# Substitutions in a minibinder against dihydroneopterin aldolase

The target was an archaeal dihydroneopterin aldolase.

Target sequence: MAGNKITDRDNALFEAGIKLGALYHQFTGSPVNLRTASSLEQAIQESISVQPFVESISVKIDRDLLKSKLNSEFGYTELQGPMLDVKITVKYGSSRVKVAMEFDSELNYPLMKIESLE

Starting binder sequence: GVDVDAMTKEELIEYIKEILKEAEKLIKEYEKRKPGKVKAIRMLKKMLRRLKRKLAEYIRTNAPKAVLQALNSQSNVLLDVVKNN

Backbone model:
């Protein structure tokens, strides 16, 4: 019975993964500096918040890593995966899931992890 | 600065176009002043192309204003970088 049925939780996790993957692809490489990091966090949050099934999103850009990567000639850098700490809550039908994207230094990879399921 | 929250989506599109046009002008001027800065010039041109491509895609797909506001933020970083060098 359970093994063949697609649940609201399955769909919620799928949607959360797609949205985090889209966020990563869409926004890495964006120009950013210390003055504009806050505005970029807000802009990313707002652009994702309007998508279906998104209940909430939190985007934080690591200021220490950003500062360490600034181009000395121009005073900016490109937004990189290691700088991003993203948490998204998706509600799909009766299911609510929270998923995080955080760079994993041992895997050298922006790991997406399920934090909670309801 | 300019209050993009008060703009319509169409006004914001035109505003971003003007930012990218000014950035392109300044990149060309930078290239004339410092032609030996090959890596820097390539980096600026790559970013400009990427932002123009994003804008075209968002217009074609009728992207919501929030997505355009994110692009506006990115475009202003490029413009500020070029203006200050």
């Amino acid at each position: 019975m359970a093994g063949n049925k697609i649940t609201d939780r399955d769909n919620a996790l799928f949607e959360a993964g797609i949205k985090l993957g889209a966020l990563y692809h869409q926004f890495t490489g964006s120009p950013v500096n210390l003055r504009t990091a806050s505005s970029l966090e807000q802009a990313i949050q707002e652009s994702i918040s309007v998508q279906p099934f998104v209940e909430s999103i939190s985007v934080k850009i690591d200021r220490d890593l950003l500062k360490s990567k600034l181009n000395s000639e121009f005073g900016y850098t490109e937004l990189q995966g290691p700088m991003l700490d993203v948490k998204i809550t998706v509600k799909y039908g009766s299911s609510r899931v929270k998923v995080a994207m955080e760079f994993d230094s041992e895997l050298n990879y922006p790991l997406m992890k399920i934090e909670s399921l309801e | 600065g300019v209050d993009v929250d008060a703009m319509t989506k169409e006004e914001l599109i035109e505003y971003i176009k003007e930012i990218l046009k000014e950035a392109e002008k300044l990149i060309k001027e930078y290239e004339k002043r410092k032609p030996g800065k090959v890596k820097a010039i390539r980096m600026l041109k790559k970013m400009l192309r990427r932002l123009k491509r994003k804008l075209a895609e968002y217009i074609r797909t009728n992207a919501p204003k929030a997505v355009l506001q994110a692009l506006n933020s990115q475009s202003n970083v490029l413009l500020d970088v070029v203006k200050n060098n």

All structures and changes in binding described here were predicted, not measured.

## Trial 1: Tyr30 to Ile

Tyr30, in the binder's first helix, hydrogen-bonded to target Glu73 and lay against target Phe74. Replacing it with Ile had no clear predicted effect, so the starting sequence remained the working design. Ile30 made no lasting contact, suggesting that the tyrosine's interactions contributed little.

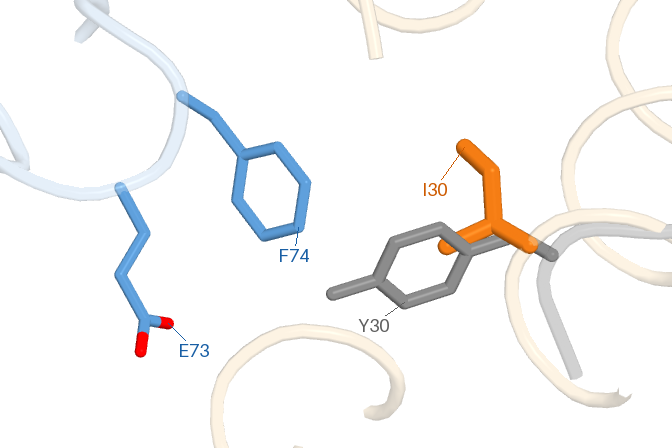
Tyr30 to Ile, with the old side chain gray, the new one orange, and target Glu73 and Phe74 blue. The close-ups each come from a single predicted structure, whose polar contacts are dashed; the description keeps to bonds found in a majority of the models.

## Trial 2: Ala40 to Ile

Ala40, in the binder's second helix, touched target Phe74. The Ile variant scored about the same and was not kept. The larger side chain also reached target Glu73, but binder Lys37 stopped packing there, so one contact may simply have replaced another.

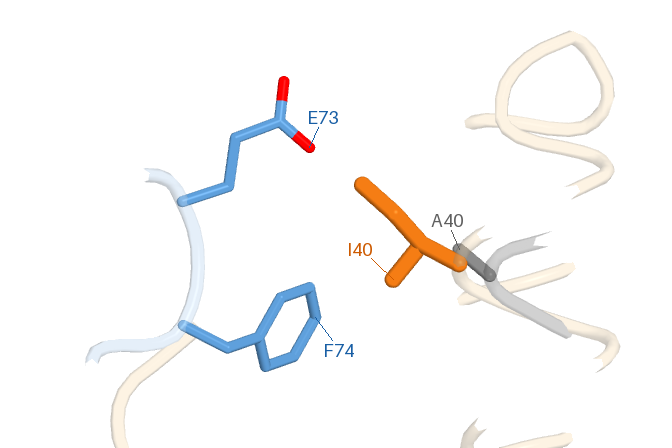
Ala40 to Ile beside target Glu73 and Phe74.

## Trial 3: Lys37 to Leu

The binder's loop residue Lys37 rested against target Glu73 and formed a salt bridge with it. The predicted effect of Leu was neutral, and Lys stayed. Leu37 preserved the packing without the charge, binder Tyr30 lost its hydrogen bond, and binder Lys46 gained a salt bridge to target Glu78. Either these changes balanced or the polar contacts to Glu73 mattered little.

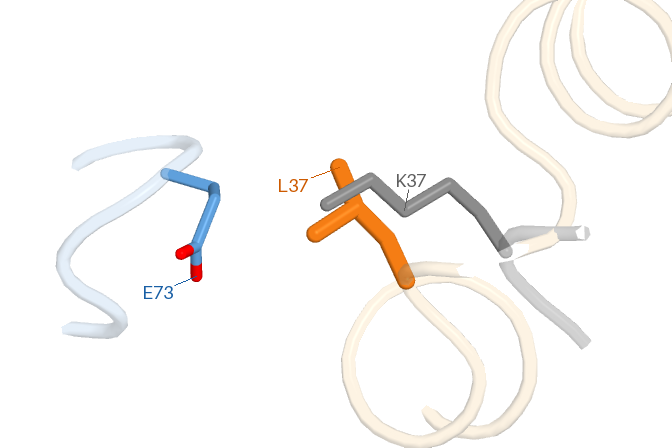
Lys37 to Leu beside target Glu73.

## Trial 4: Tyr30 to Arg and Ala70 to Met

Binder Tyr30 contacted target Glu73 and Phe74, while Ala70, in the third helix, sat against target Phe27 and Ala43. The double substitution was inferior by the score and was dropped. No reliable bound arrangement emerged, so contacts could not explain the loss or assign it to either change.

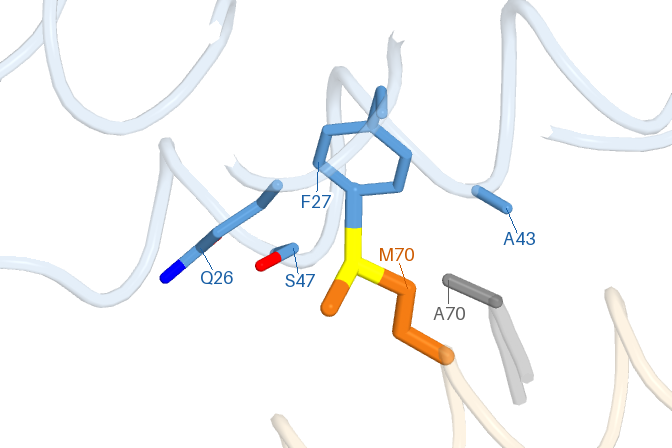
Ala70 to Met with target Gln26, Phe27, Ala43 and Ser47.

## Trial 5: Met43 to Phe

Met43, in the binder's second helix, lay across target Phe74 and Tyr76. Phe left the score essentially unchanged and was not adopted. The ring kept both contacts and added target Thr77 and Glu78. Binder Lys46 also paired with Glu78, while binder Tyr58 lost its hydrogen bond to target Gln26. Touching more residues was apparently not enough.

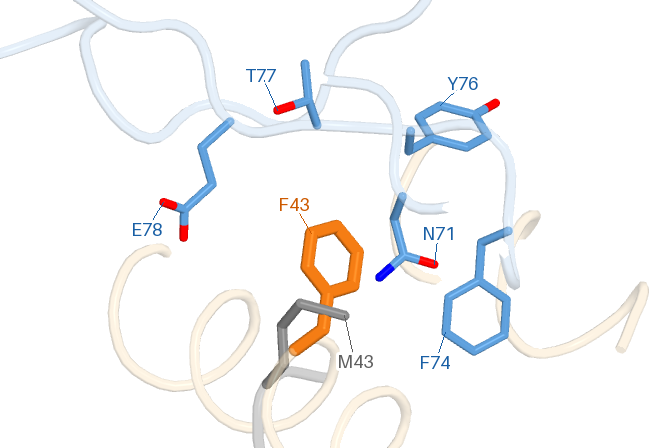
Met43 to Phe with target Asn71, Phe74, Tyr76, Thr77 and Glu78.

## Trial 6: Gln74 to Pro

Gln74, in the binder's third helix, hydrogen-bonded to target Ser30 and packed against it and Pro31. With Pro, the prediction hardly moved, and Gln was retained. Pro74 lost the hydrogen bond but kept the packing and reached target Leu40, while binder Ser73 bonded to target Ser39. These gains may have offset the lost bond and proline's usual cost in a helix.

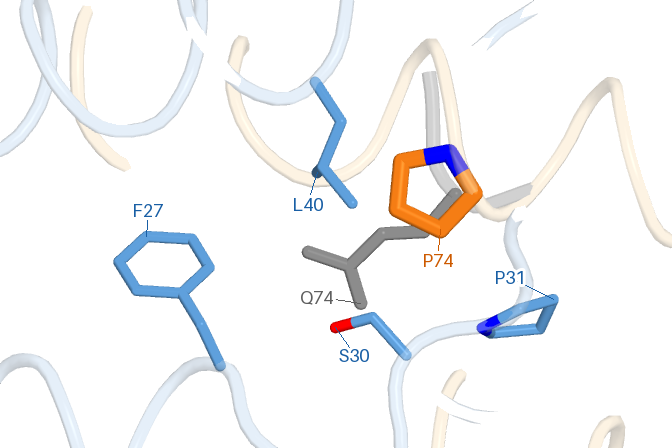
Gln74 to Pro with target Phe27, Ser30, Pro31 and Leu40.

## Trial 7: Leu44 to His

Leu44, in the binder's second helix, touched target Phe74. The predicted effect of His was strongly positive, and this variant became the working design.

His44 still met Phe74, and it both packed against and hydrogen-bonded to target Tyr76. A ring bearing polar nitrogens probably suited this aromatic patch with its tyrosine hydroxyl. Nearby shifts may also have helped: binder Lys46 and Arg50 formed salt bridges with target Glu78, and binder Met43 replaced Met47 against it. Binder Tyr30 lost its contacts, again appearing dispensable.

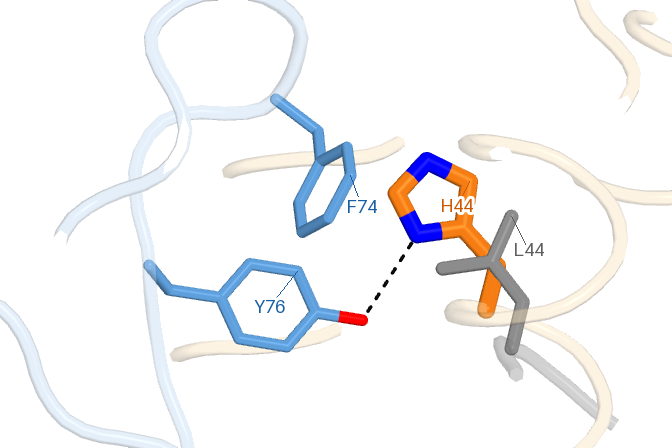
Leu44 to His beside target Phe74 and Tyr76.

## Trial 8: Lys46 to Ala and Gln74 to Tyr

Lys46, in the binder's second helix, now paired with target Glu78, and binder Gln74 still engaged target Ser30 and Pro31. Together the substitutions had a negative predicted effect and were discarded. Ala46 made no stable contact, while Tyr74 added packing with target Phe27 and Leu40 but lost the Ser30 hydrogen bond. The missing polar interactions may have outweighed the extra packing, though neither substitution was tested alone.

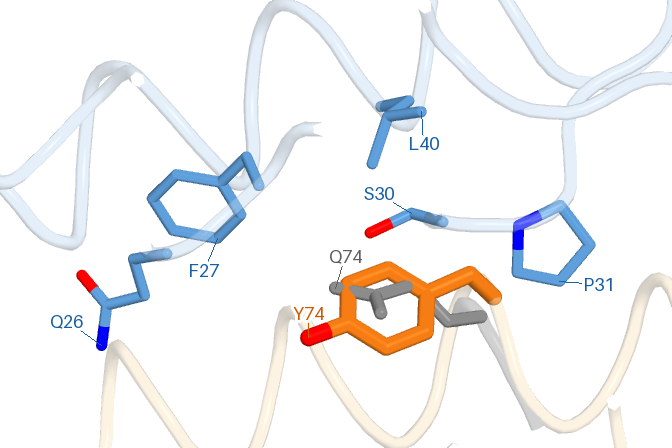
Gln74 to Tyr with target Gln26, Phe27, Ser30, Pro31 and Leu40.

## Trial 9: Met47 to Lys and Tyr58 to His

In the binder's second helix, Met47 lay against target Pro31 and Tyr76, and Tyr58 only grazed target Gln26. By the score this variant was inferior, so the working design stood.

His58 remained marginal. Lys47 kept the packing, hydrogen-bonded to the backbone of target Gly29 and paired with target Glu78. Binder Arg50 lost those same two polar interactions and bonded to the backbone of target Gln26 and Thr28. The lysine may therefore have displaced a useful neighbor while bringing charge into a nonpolar spot.

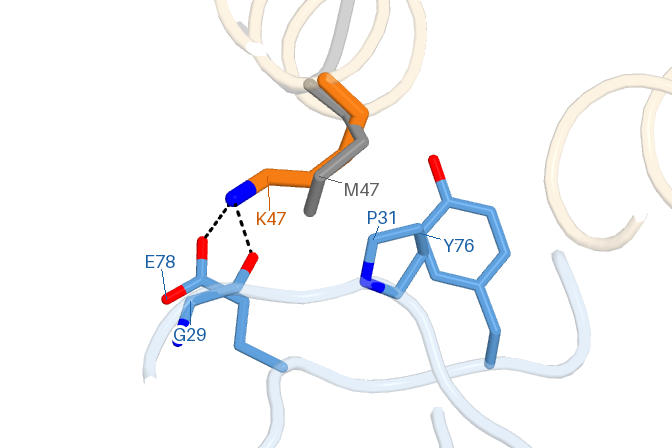
Met47 to Lys with target Gly29, Pro31, Tyr76 and Glu78.

## Trial 10: Val67 to Asp and Gln69 to Lys

Early in the binder's third helix, Val67 scarcely reached target Gln26 and Ser47, and Gln69 brushed target Glu46. The pair proved superior by the score, and both substitutions entered the working design.

Asp67 hydrogen-bonded to Gln26 and Ser47, and Lys69 formed a salt bridge with Glu46. Matching these polar groups plausibly outweighed two losses: binder Arg50's bridge to target Glu78 and binder Ala70's contact with target Ala43.

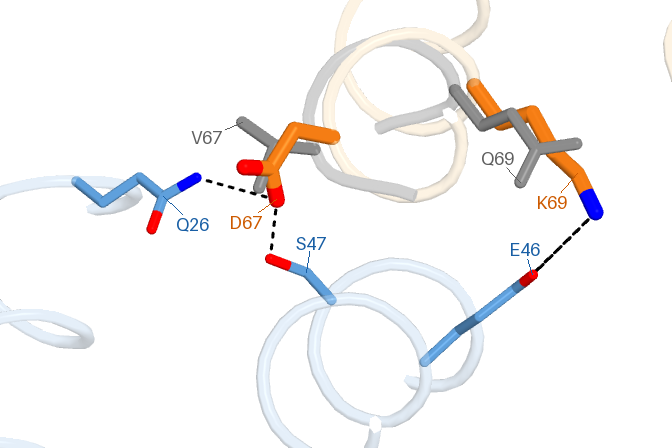
Val67 to Asp and Gln69 to Lys with target Gln26, Glu46 and Ser47.

## Trial 11: Leu78 to Asn

Leu78, in the binder's third helix, rested on target Tyr76. Asn had a negative predicted effect and was not kept. It traded that packing for a hydrogen bond to the same tyrosine. An amide must shed water to enter an interface, and the new bond probably repaid neither that cost nor the lost nonpolar contact.

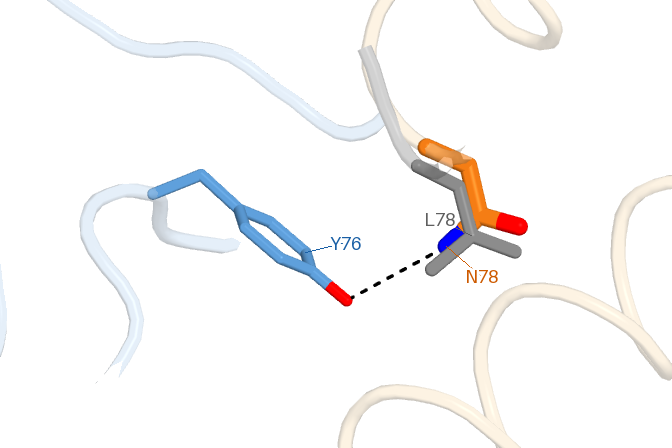
Leu78 to Asn beside target Tyr76.

## Trial 12: Ser73 to Leu and Asn85 to Gln

Neither Ser73, in the binder's third helix, nor its terminal Asn85 had a persistent target contact at this stage. The variant was far superior by the score and became the working design.

Leu73 settled against target Ser39 and Leu40, Gln85 reached target Phe74, and binder Arg50 regained its bridge to target Glu78. The longer side chains probably covered surface that the shorter ones had left open, although their separate contributions were unresolved.

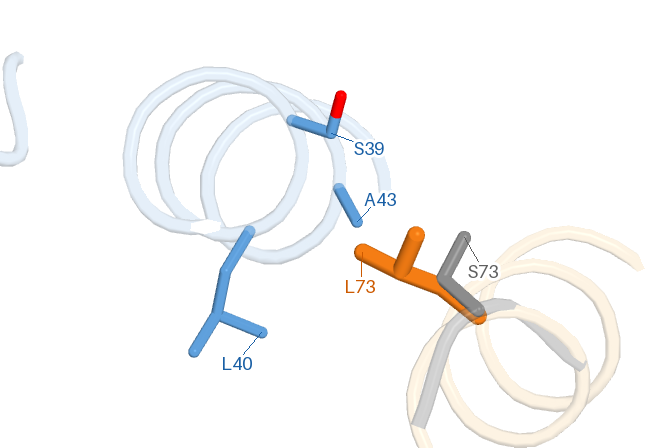
Ser73 to Leu with target Ser39, Leu40 and Ala43.

## Trial 13: Lys37 to Glu and Lys69 to Leu

Binder Lys37 and Lys69 formed salt bridges with target Glu73 and Glu46, respectively. Replacing both made little predicted difference, and the lysines stayed. Glu37 put a negative charge near Glu73, and Leu69 had no regular partner. The contacts did not explain this tolerance, though salt bridges exposed to water often contribute little.

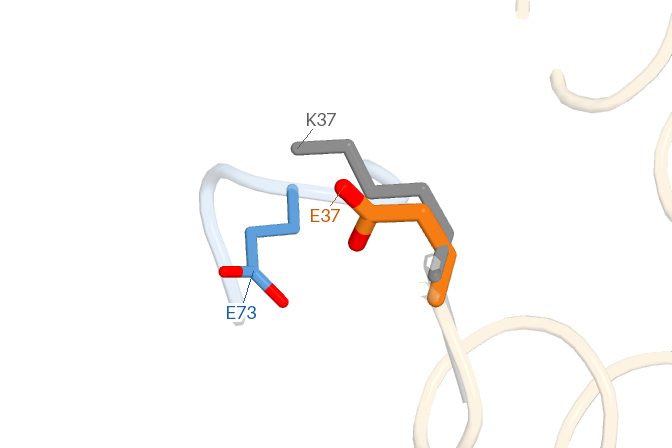
Lys37 to Glu beside target Glu73.

## Trial 14: Leu73 to Gln and Val77 to Ile

Binder Leu73 covered target Ser39 and Leu40, and Val77, a helical turn along, met target Pro31 and Thr36. The predicted effect was negative, and neither substitution was retained. Ile77 kept the valine's partners, but Gln73 only skimmed the surface, and binder Leu78 lost contact with target Tyr76. Reduced nonpolar packing was a likely cause, to which either change could have contributed.

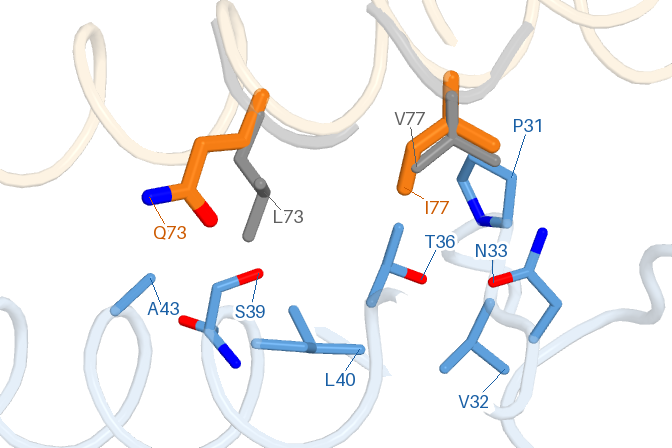
Leu73 to Gln and Val77 to Ile with target residues including Pro31, Thr36, Ser39 and Leu40.

## Trial 15: Val77 to Glu and Leu78 to Lys

Binder Val77 touched target Pro31 and Thr36, and binder Leu78 touched target Tyr76. The charged pair was far inferior by the score and was rejected. The complex could not be modelled with confidence, leaving no new contacts to interpret. Burying charges against a largely nonpolar patch was a plausible penalty.

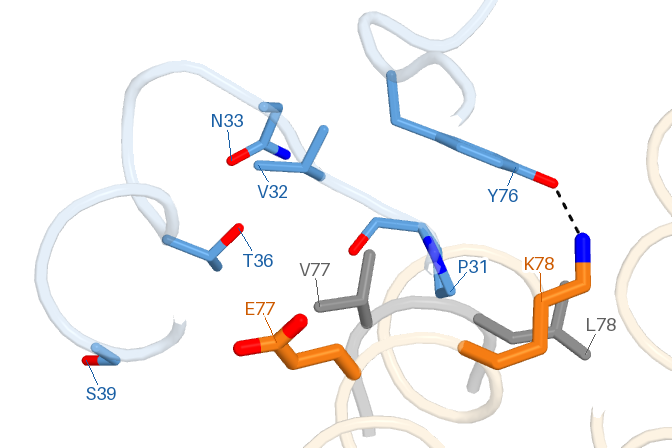
Val77 to Glu and Leu78 to Lys with target residues including Pro31, Thr36 and Tyr76.

## Trial 16: Ala40 to Tyr and Ala70 to Met

Binder Ala40 and Ala70 sat against target Phe74 and Phe27, respectively. Enlarging both had a negative predicted effect, so the alanines remained.

Tyr40 hydrogen-bonded to target Asn71 and packed against Glu73 and Phe74, while Met70 contacted target Phe27, Leu40, Ala43 and Ile44. However, binder Met43 lost target Tyr76 and Glu78, and binder Lys46 lost its salt bridge. The added bulk may have shifted the binder away from more useful contacts.

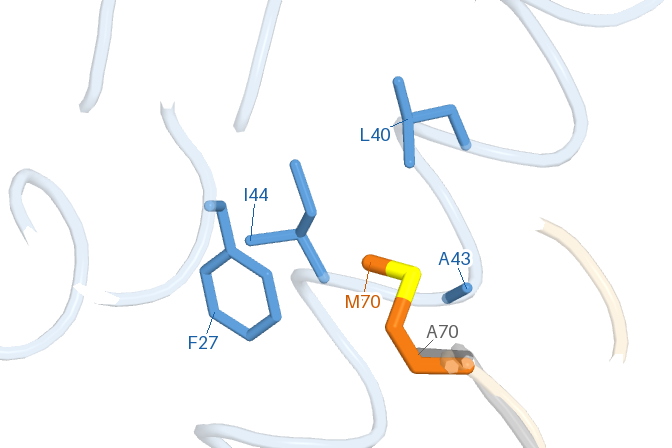
Ala70 to Met with target Phe27, Leu40, Ala43 and Ile44.

## Trial 17: Ala40 to Met and Leu78 to Val

Binder Ala40 touched target Phe74, and binder Leu78 lay on target Tyr76. This variant scored about level with the working design and did not replace it. Met40 added target Glu73 and Val78 added target Pro31, but binder His44 and Val81 lost Phe74. Gains and losses in packing seemed to cancel.

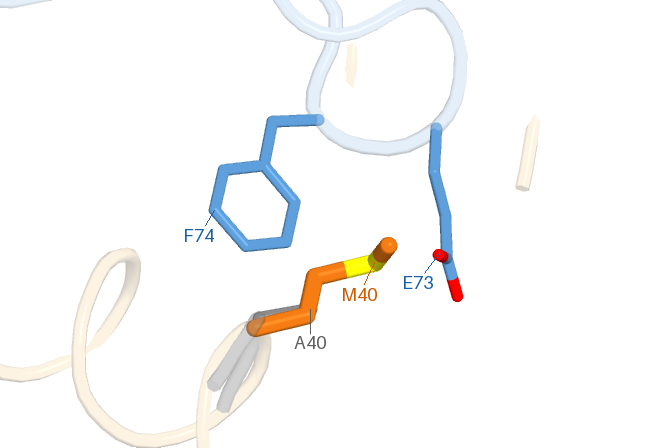
Ala40 to Met beside target Glu73 and Phe74.

## The resulting design

The best design carried Leu44 to His, Val67 to Asp, Gln69 to Lys, Ser73 to Leu and Asn85 to Gln. It was far superior to the start by the score, with a confidently predicted interface.

Final binder sequence: GVDVDAMTKEELIEYIKEILKEAEKLIKEYEKRKPGKVKAIRMHKKMLRRLKRKLAEYIRTNAPKADLKALNLQSNVLLDVVKNQ

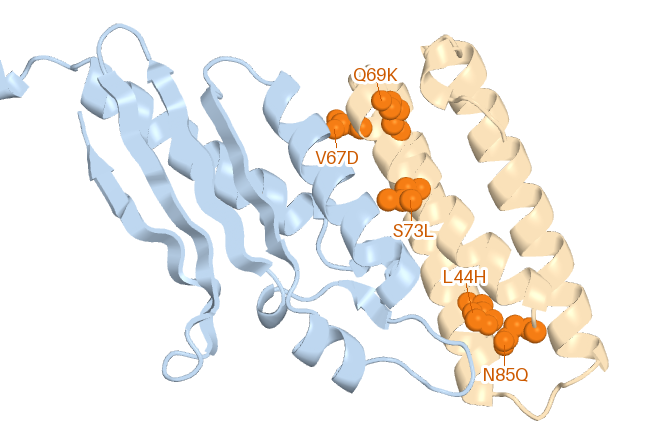
The final complex, with the target pale blue, the binder pale orange, and side chains that differ from the start as orange spheres.

## What this target wants from a binder

The predictions favored His at binder position 44, packing against target Phe74 and Tyr76 and hydrogen-bonding to the latter. This was the only gain traced to a single substitution. They also favored nonpolar side chains at binder positions 47, 73, 77 and 78, covering target Pro31, Thr36, Ser39, Leu40 and Tyr76, although much of that evidence came from paired changes.

Around this core, the best model had binder Lys46 and Arg50 facing target Glu78, Asp67 bonding to target Gln26 and Ser47, and Gln85 lying on target Phe74. Binder positions 37 and 69 appeared tolerant despite their salt bridges, and position 40 accepted Ile or Met without a gain.

The predictions argued against polar or charged replacements in the nonpolar core, even when these made new hydrogen bonds. More tentatively, they favored keeping binder position 70 small, since both variants with Met there were inferior, though each also carried a second substitution.